User: What is the target?

Advisor: It is the PadR N-terminal domain-containing protein, a transcription regulator from Erythrobacter sp. YT30. Its site combines helices, strands and loops, with both aromatic and charged side chains.

User: We start from a 67-residue minibinder.

Target: MRKGVVELCVLALLDDGPAYGYQIAQRLALHPSLSMKESTLYLLLARLQKEGLVAVEMRASERGPKRRYFSLNADGRARLKGMASFWGEMREDVGAVIGGETS

Starting binder: MSEVEQVAYDYFDAAYDRAEEKGGSLELIKRRSAEAQAELIKEMPEDRDEIREVFSEALAEVAKSFQ

This is the structural model for those sequences.
């Protein structure tokens, strides 16, 4: 359950613009229920790239290592849209079950 | 790049950023890098040689900018 939600959130963060892994980790950490080990996050990002949902661009820096910037491509945006729609449905359904009423 | 290399590279990059936020001296970068490497090896012990190699190469690259 958490894996699907975290993937949705990572895709949503990348929809705001390109980001490198540490930036994504910091943004997730602002939401304690979404925080995860950095190794798990970076493995997720590597897998999203392998699936063709995320592009990686190496950007030069003056002193630091070249940075791996992640960005959504068209397939990634389509995945995000579908996941976000399903999340909306699931959130309402779960709420109805645990709250005992539909609104 | 293999999944292990990608994870290790991103781990090093995060350690570099944490060091740079605190002044970015080469000594601090080396220390943060060693801590990150140890942490990742602890999580992925079967990949330790590849992790060490990635960290070594990345640190050497960064060290060039300090002379």
């Amino acid at each position: 359950m958490r894996k699907g939600v975290v993937e949705l959130c990572v895709l949503a963060l990348l929809d705001d613009g390109p980001a490198y892994g540490y930036q994504i980790a910091q943004r997730l950490a602002l939401h304690p229920s979404l925080s995860m080990k950095e190794s798990t996050l970076y493995l997720l990002l590597a897998r999203l790239q392998k699936e063709g949902l995320v592009a990686v661009e190496m950007r030069a820096s003056e002193r630091g290592p070249k940075r791996r910037y992640f960005s959504l491509n068209a397939d990634g945006r389509a995945r995000l849209k579908g996941m976000a729609s399903f999340w909306g449905e699931m959130r309402e359904d779960v709420g109805a079950v645990i709250g005992g009423e539909t609104s | 790049m293999s999944e292990v290399e990608q994870v290790a590279y991103d781990y090093f990059d995060a350690a570099y950023d944490r060091a740079e936020e605190k002044g970015g001296s080469l000594e601090l970068i080396k220390r943060r890098s060693a801590e990150a490497q140890a942490e990742l090896i602890k999580e992925m012990p079967e990949d330790r040689d590849e992790i060490r190699e990635v960290f070594s190469e990345a640190l050497a690259e960064v060290a060039k900018s300090f002379q």

Advisor: All structures and binding changes here are computed, not measured. Each step mutates the parent sequence, the best binder so far.

User: What do Q6M and Y16F do?

Advisor: They are predicted to be tolerated, with little change. In the binder's first helix, Met6 loses glutamine's hydrogen bond to target Arg68 but adds packing against target Gln49. Phe16 cannot hydrogen-bond to the target's Gly64 backbone, and shifts from Pro65 toward Arg63. The parent stays.

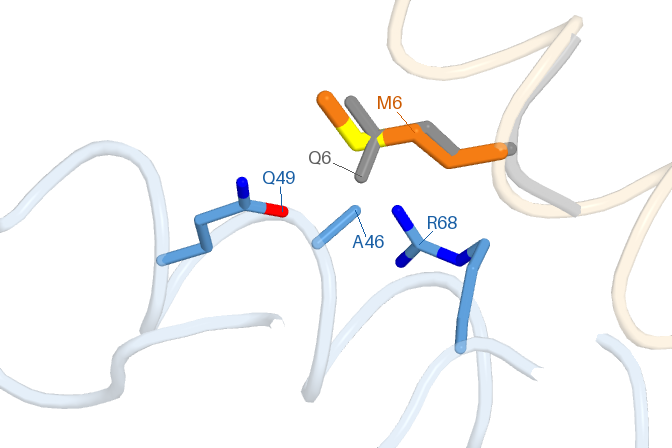
Q6M beside Ala46, Gln49 and Arg68, with the old side chain gray, the new orange and target residues blue. Only one of the repeated predictions is pictured each time, with dashes for its possible hydrogen bonds; the discussion ignores those that don't recur across predictions.

User: And E3K with Q6R?

Advisor: Predicted affinity is far lower, and no reliable complex emerges. The original residues touch target Leu43, Ala46 and Arg68. Added positive charge near that arginine may be repelled.

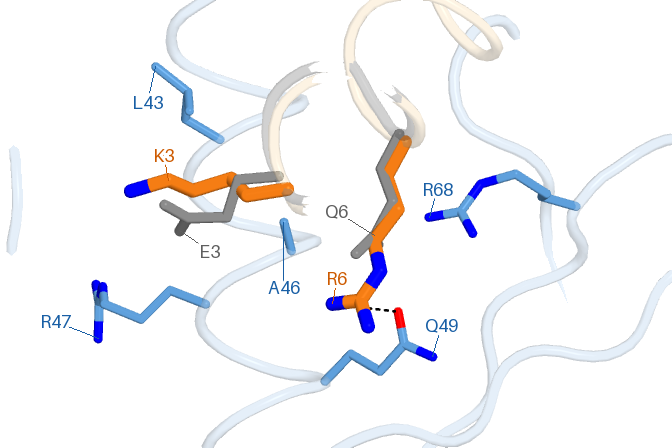
Q6R and E3K near target Leu43, Arg47 and Arg68.

User: What about E43Q and S65I, in the second and third helices?

Advisor: These are expected to hurt. Gln43 still hydrogen-bonds to target Ser39 but leaves Lys37, perhaps for lack of negative charge. Ile65 trades serine's hydrogen bond to the target's Arg63 backbone for packing on Gly64, and binder Phe66 loses Arg63.

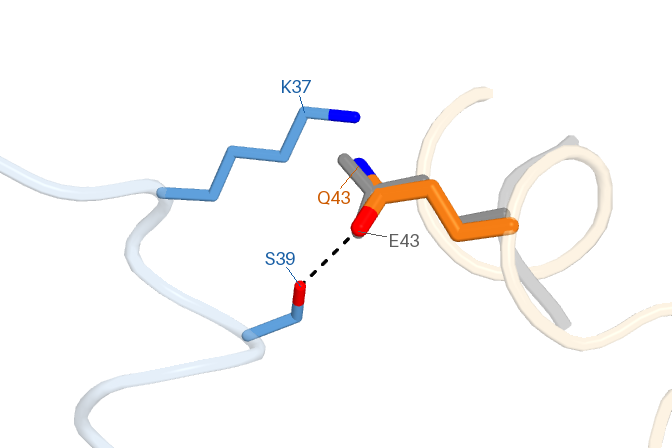
E43Q with target Lys37 and Ser39.

User: M1Y and A14M?

Advisor: By the model, this binder is much less likely to bind, and its placement is uncertain. Met1 only grazes target Arg68, whereas Ala14 rests against target Tyr22, where methionine may not fit.

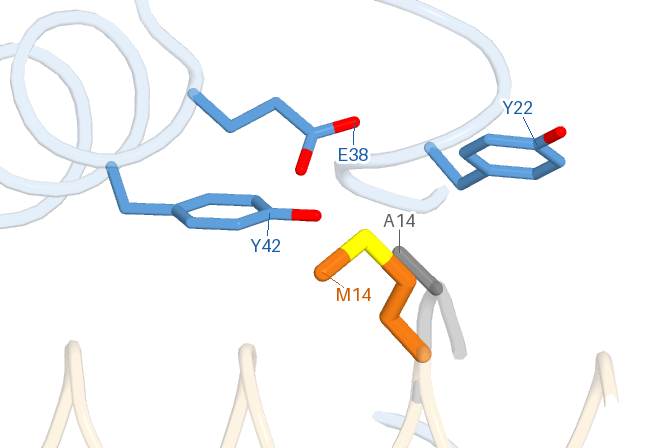
A14M near target Tyr22, Glu38 and Tyr42.

User: What if Q6A accompanies Y16F?

Advisor: Predicted affinity hardly moves. Ala6 scarcely reaches target Ala46 and Arg68, while Phe16 again lies against Arg63 and Gly64. Glutamine's hydrogen bond seems dispensable here, but the parent is unchanged.

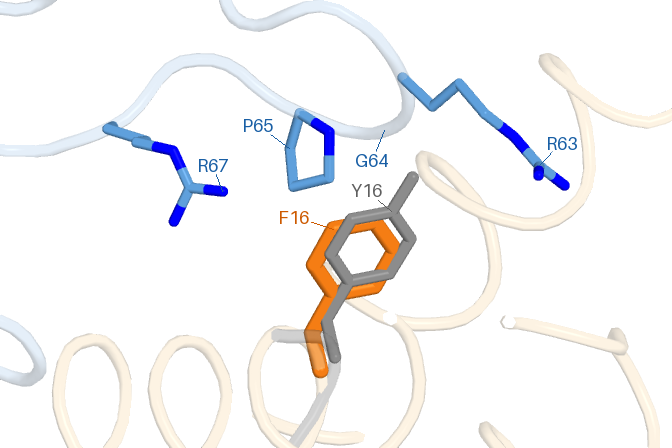
Y16F beside target Arg63, Gly64, Pro65 and Arg67.

User: Y11F and F66N?

Advisor: The pair is predicted to be tolerated, without gain, so it is set aside. Phe11 keeps tyrosine's contacts with target Glu38, Ser39 and Tyr42, suggesting the ring suffices. Asn66 gives up most of the packing on target Arg63.

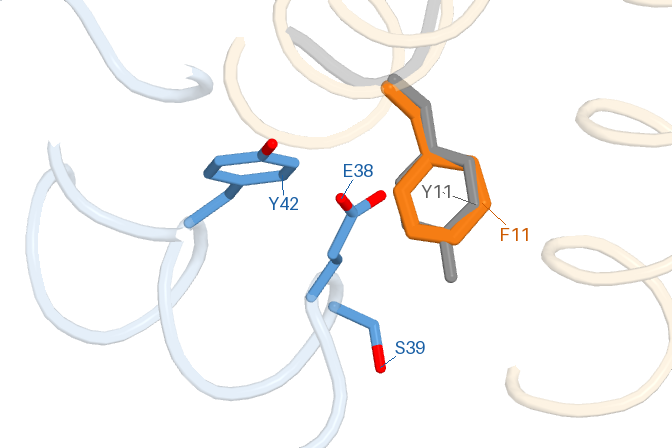
Y11F with target Glu38, Ser39 and Tyr42.

User: How do Y9W and R18Y fare?

Advisor: They are predicted to be very damaging, leaving no dependable binding arrangement. Tyr9 fits against target Met58, Lys66 and Arg68 and hydrogen-bonds to the Lys66 backbone; tryptophan may be too large. Tyr18 cannot reproduce arginine's salt bridge to target Glu38.

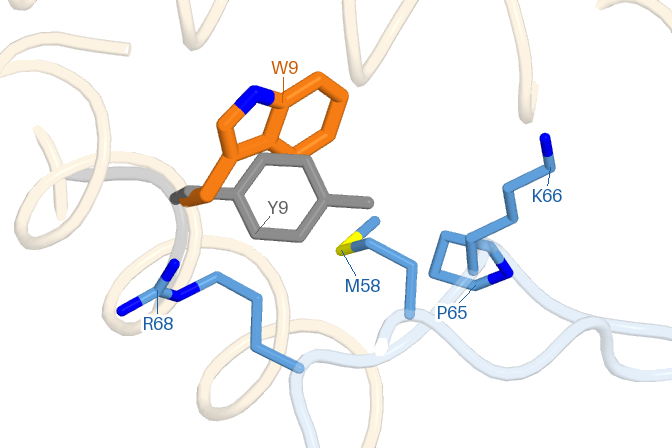
Y9W near target Met58, Lys66 and Arg68.

User: R18N and E43Y?

Advisor: Predicted affinity falls sharply, and the model cannot place the binder with confidence. The mutations remove charges that complement target Glu38 and Lys37, respectively, and either could matter.

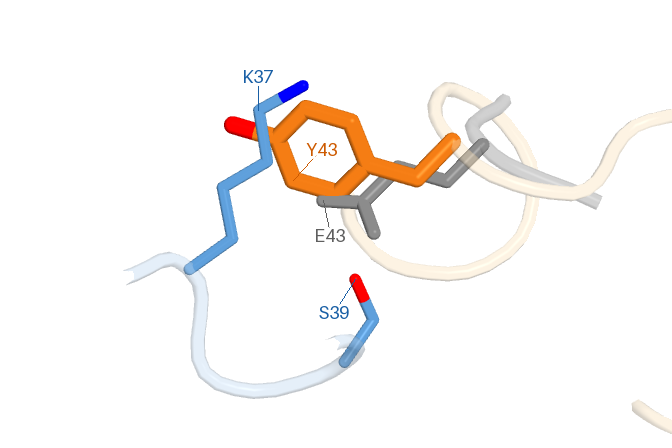
E43Y near target Lys37 and Ser39.

User: E3R with R18K?

Advisor: These are expected to neither help nor hurt, so the parent stands. Lys18 preserves the packing on target Tyr22 and the salt bridge to Glu38. Arg3 still touches target Leu43, which hints that Q6R, more than positive charge at position 3, drove the earlier drop.

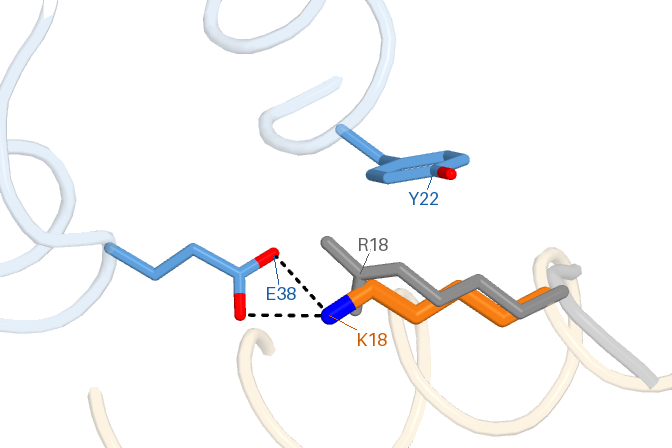
R18K with target Tyr22 and Glu38.

User: E43R and F66I?

Advisor: They are predicted to destabilize the complex greatly. Arg43 loses the hydrogen bond to target Ser39 and brings like charge close to Lys37. Ile66 leaves target Arg63, and binder Asp13 loses its salt bridge to Arg67. Since Asn66 is tolerated with little contact, repulsion seems the likelier cause.

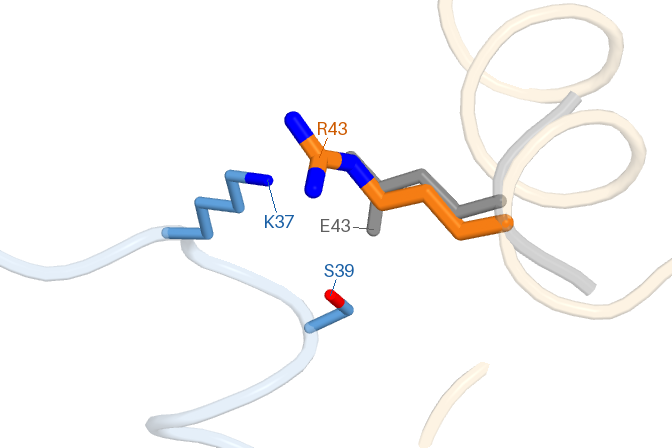
E43R beside target Lys37 and Ser39.

User: E3Q and Q6E?

Advisor: This binder is less likely to bind, by the model. Glu6 forms a salt bridge with target Arg68 but leaves Ala46, and Gln3 moves from target Leu43 to Ala46. Binder Asp10 already pairs with Arg68, so another acid may add little.

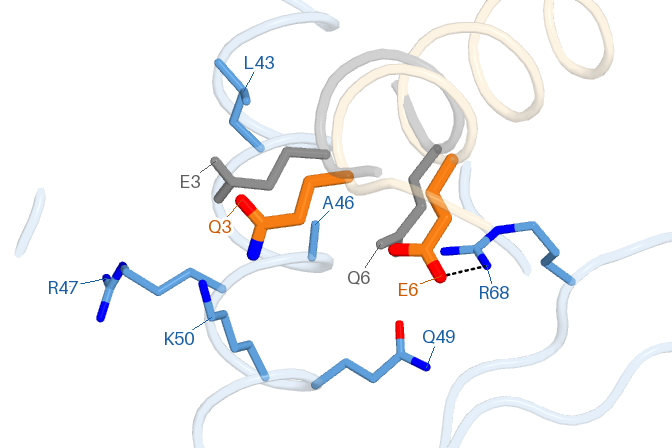
Q6E and E3Q near target Leu43, Ala46 and Arg68.

User: What about Y11F and Y16F together?

Advisor: The combination is predicted to be advantageous and becomes the parent sequence. Phe11 retains its contacts. Phe16 loses the hydrogen bond but packs along target Arg63, Gly64 and Pro65, and the backbone of binder Gly24 gains a hydrogen bond to Arg63. A plain ring may settle better against this loop, though both mutations also occur in neutral pairs, so neither earns the credit alone.

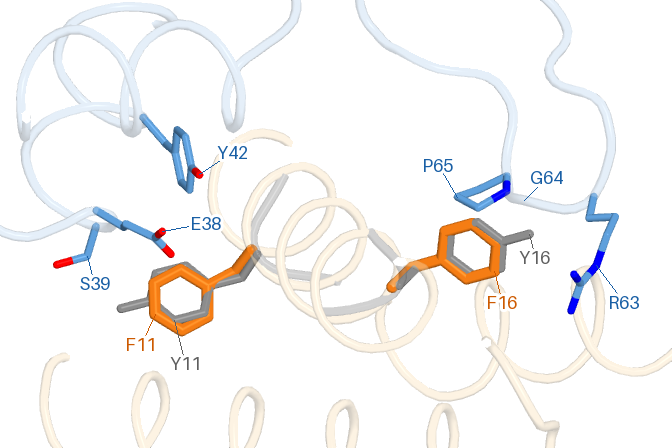
Y11F and Y16F with target Glu38, Tyr42, Arg63 and Pro65.

User: Q6Y and E20Y?

Advisor: Predicted affinity matches the new parent's, and neither is kept. Tyr6 trades the hydrogen bond to target Arg68 for added packing on Gln49. The binder's new Tyr20 packs against target Arg63 in place of a salt bridge. Gains and losses may cancel.

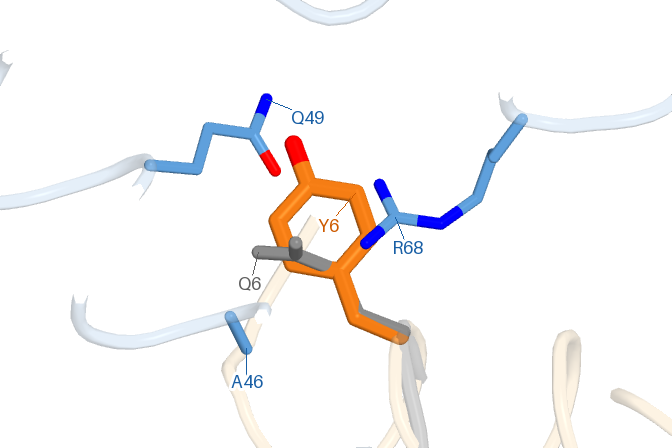
Q6Y with target Ala46, Gln49 and Arg68.

User: Y9F and F12H?

Advisor: Both are predicted to be tolerated together, without displacing the parent. Phe9 loses hold of target Met58, Lys66 and Arg68, and His12 leaves Pro65. Binder Glu21 and Glu39 newly reach target Gln26 and Lys37, but the contacts do not really explain the steady outcome.

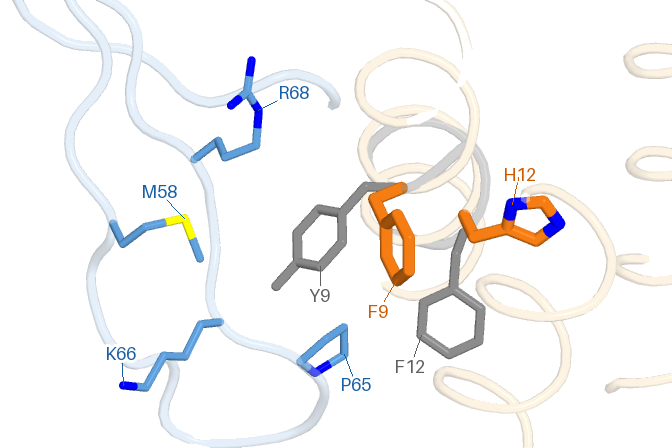
Y9F and F12H near target Met58, Pro65, Lys66 and Arg68.

User: Q6N and L40A?

Advisor: They are expected to hurt considerably. Asn6 keeps target Arg68 but loses Ala46, and binder Glu3 loses target Leu43 and its salt bridge to Arg47. Leu40 only brushes target Ser39, so its replacement might instead disturb the binder's own packing.

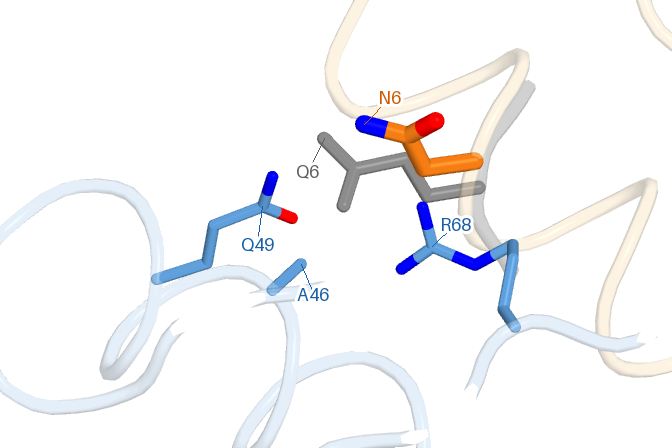
Q6N beside target Ala46, Gln49 and Arg68.

User: D17N and E20D?

Advisor: These are predicted to stabilize the complex, and both join the parent sequence. Asn17 stays against target Tyr22, and its link to Arg67 changes from salt bridge to hydrogen bond. The shorter Asp20 keeps the salt bridge to target Arg63. Binder Asp13 also pairs with Arg67, so a neutral amide may ease crowding of negative charge, though neither mutation is tested alone.

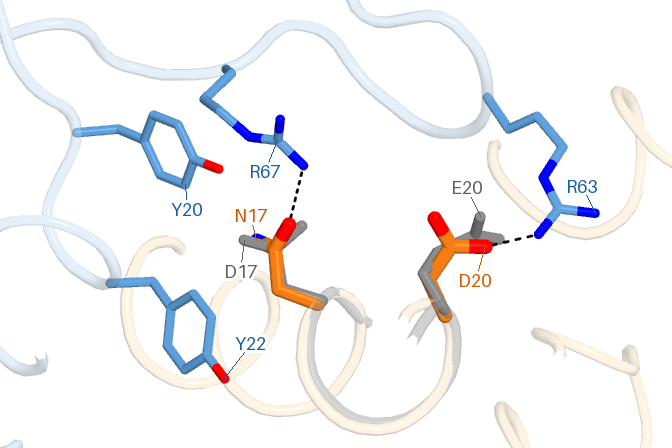
D17N and E20D with target Tyr22, Arg63 and Arg67.

User: M1W and R18Q?

Advisor: Predicted affinity is lower. Trp1 packs against target Arg68, but Gln18, while still touching Tyr22, loses the salt bridge to Glu38. Binder Phe11 also leaves Glu38 and Ser39, suggesting that this patch loosens without the charge pair.

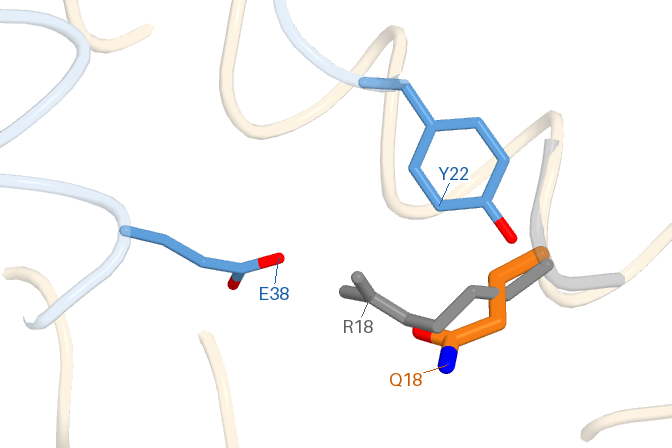
R18Q with target Tyr22 and Glu38.

User: Which design is best overall?

Advisor: The one carrying Y11F, Y16F, D17N and E20D. Its predicted affinity is far higher than the starting binder's, and its interface is modelled with confidence.

Final binder: MSEVEQVAYDFFDAAFNRADEKGGSLELIKRRSAEAQAELIKEMPEDRDEIREVFSEALAEVAKSFQ

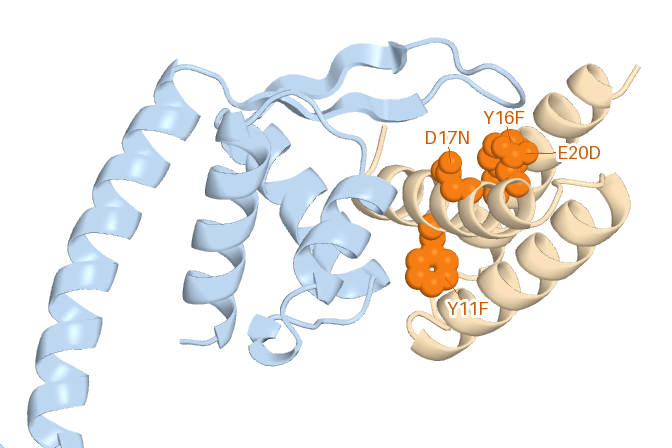
The final complex, with the target pale blue, the binder pale orange and the changed side chains as orange spheres.

User: What does this target want from a binder?

Advisor: The predictions favor a first helix that mixes packing with complementary charges. Binder Val7 and Phe11 cover target Tyr42, Phe16 lies against Arg63, and small Ala14 meets Tyr22. Acids at 3, 10, 13 and 20 pair with target Arg47, Arg68, Arg67 and Arg63, while an amide suits 17. Position 18 appears to need arginine or lysine for target Glu38, and 43 does best as glutamate, near target Ser39 and Lys37. Position 6 accepts glutamine, methionine, alanine or tyrosine.

The predictions argue against positive charge at 43, an uncharged residue at 18, more bulk at 9 or 14, and arginine, glutamate or asparagine at 6. Each of these cautions is inferred from paired mutations.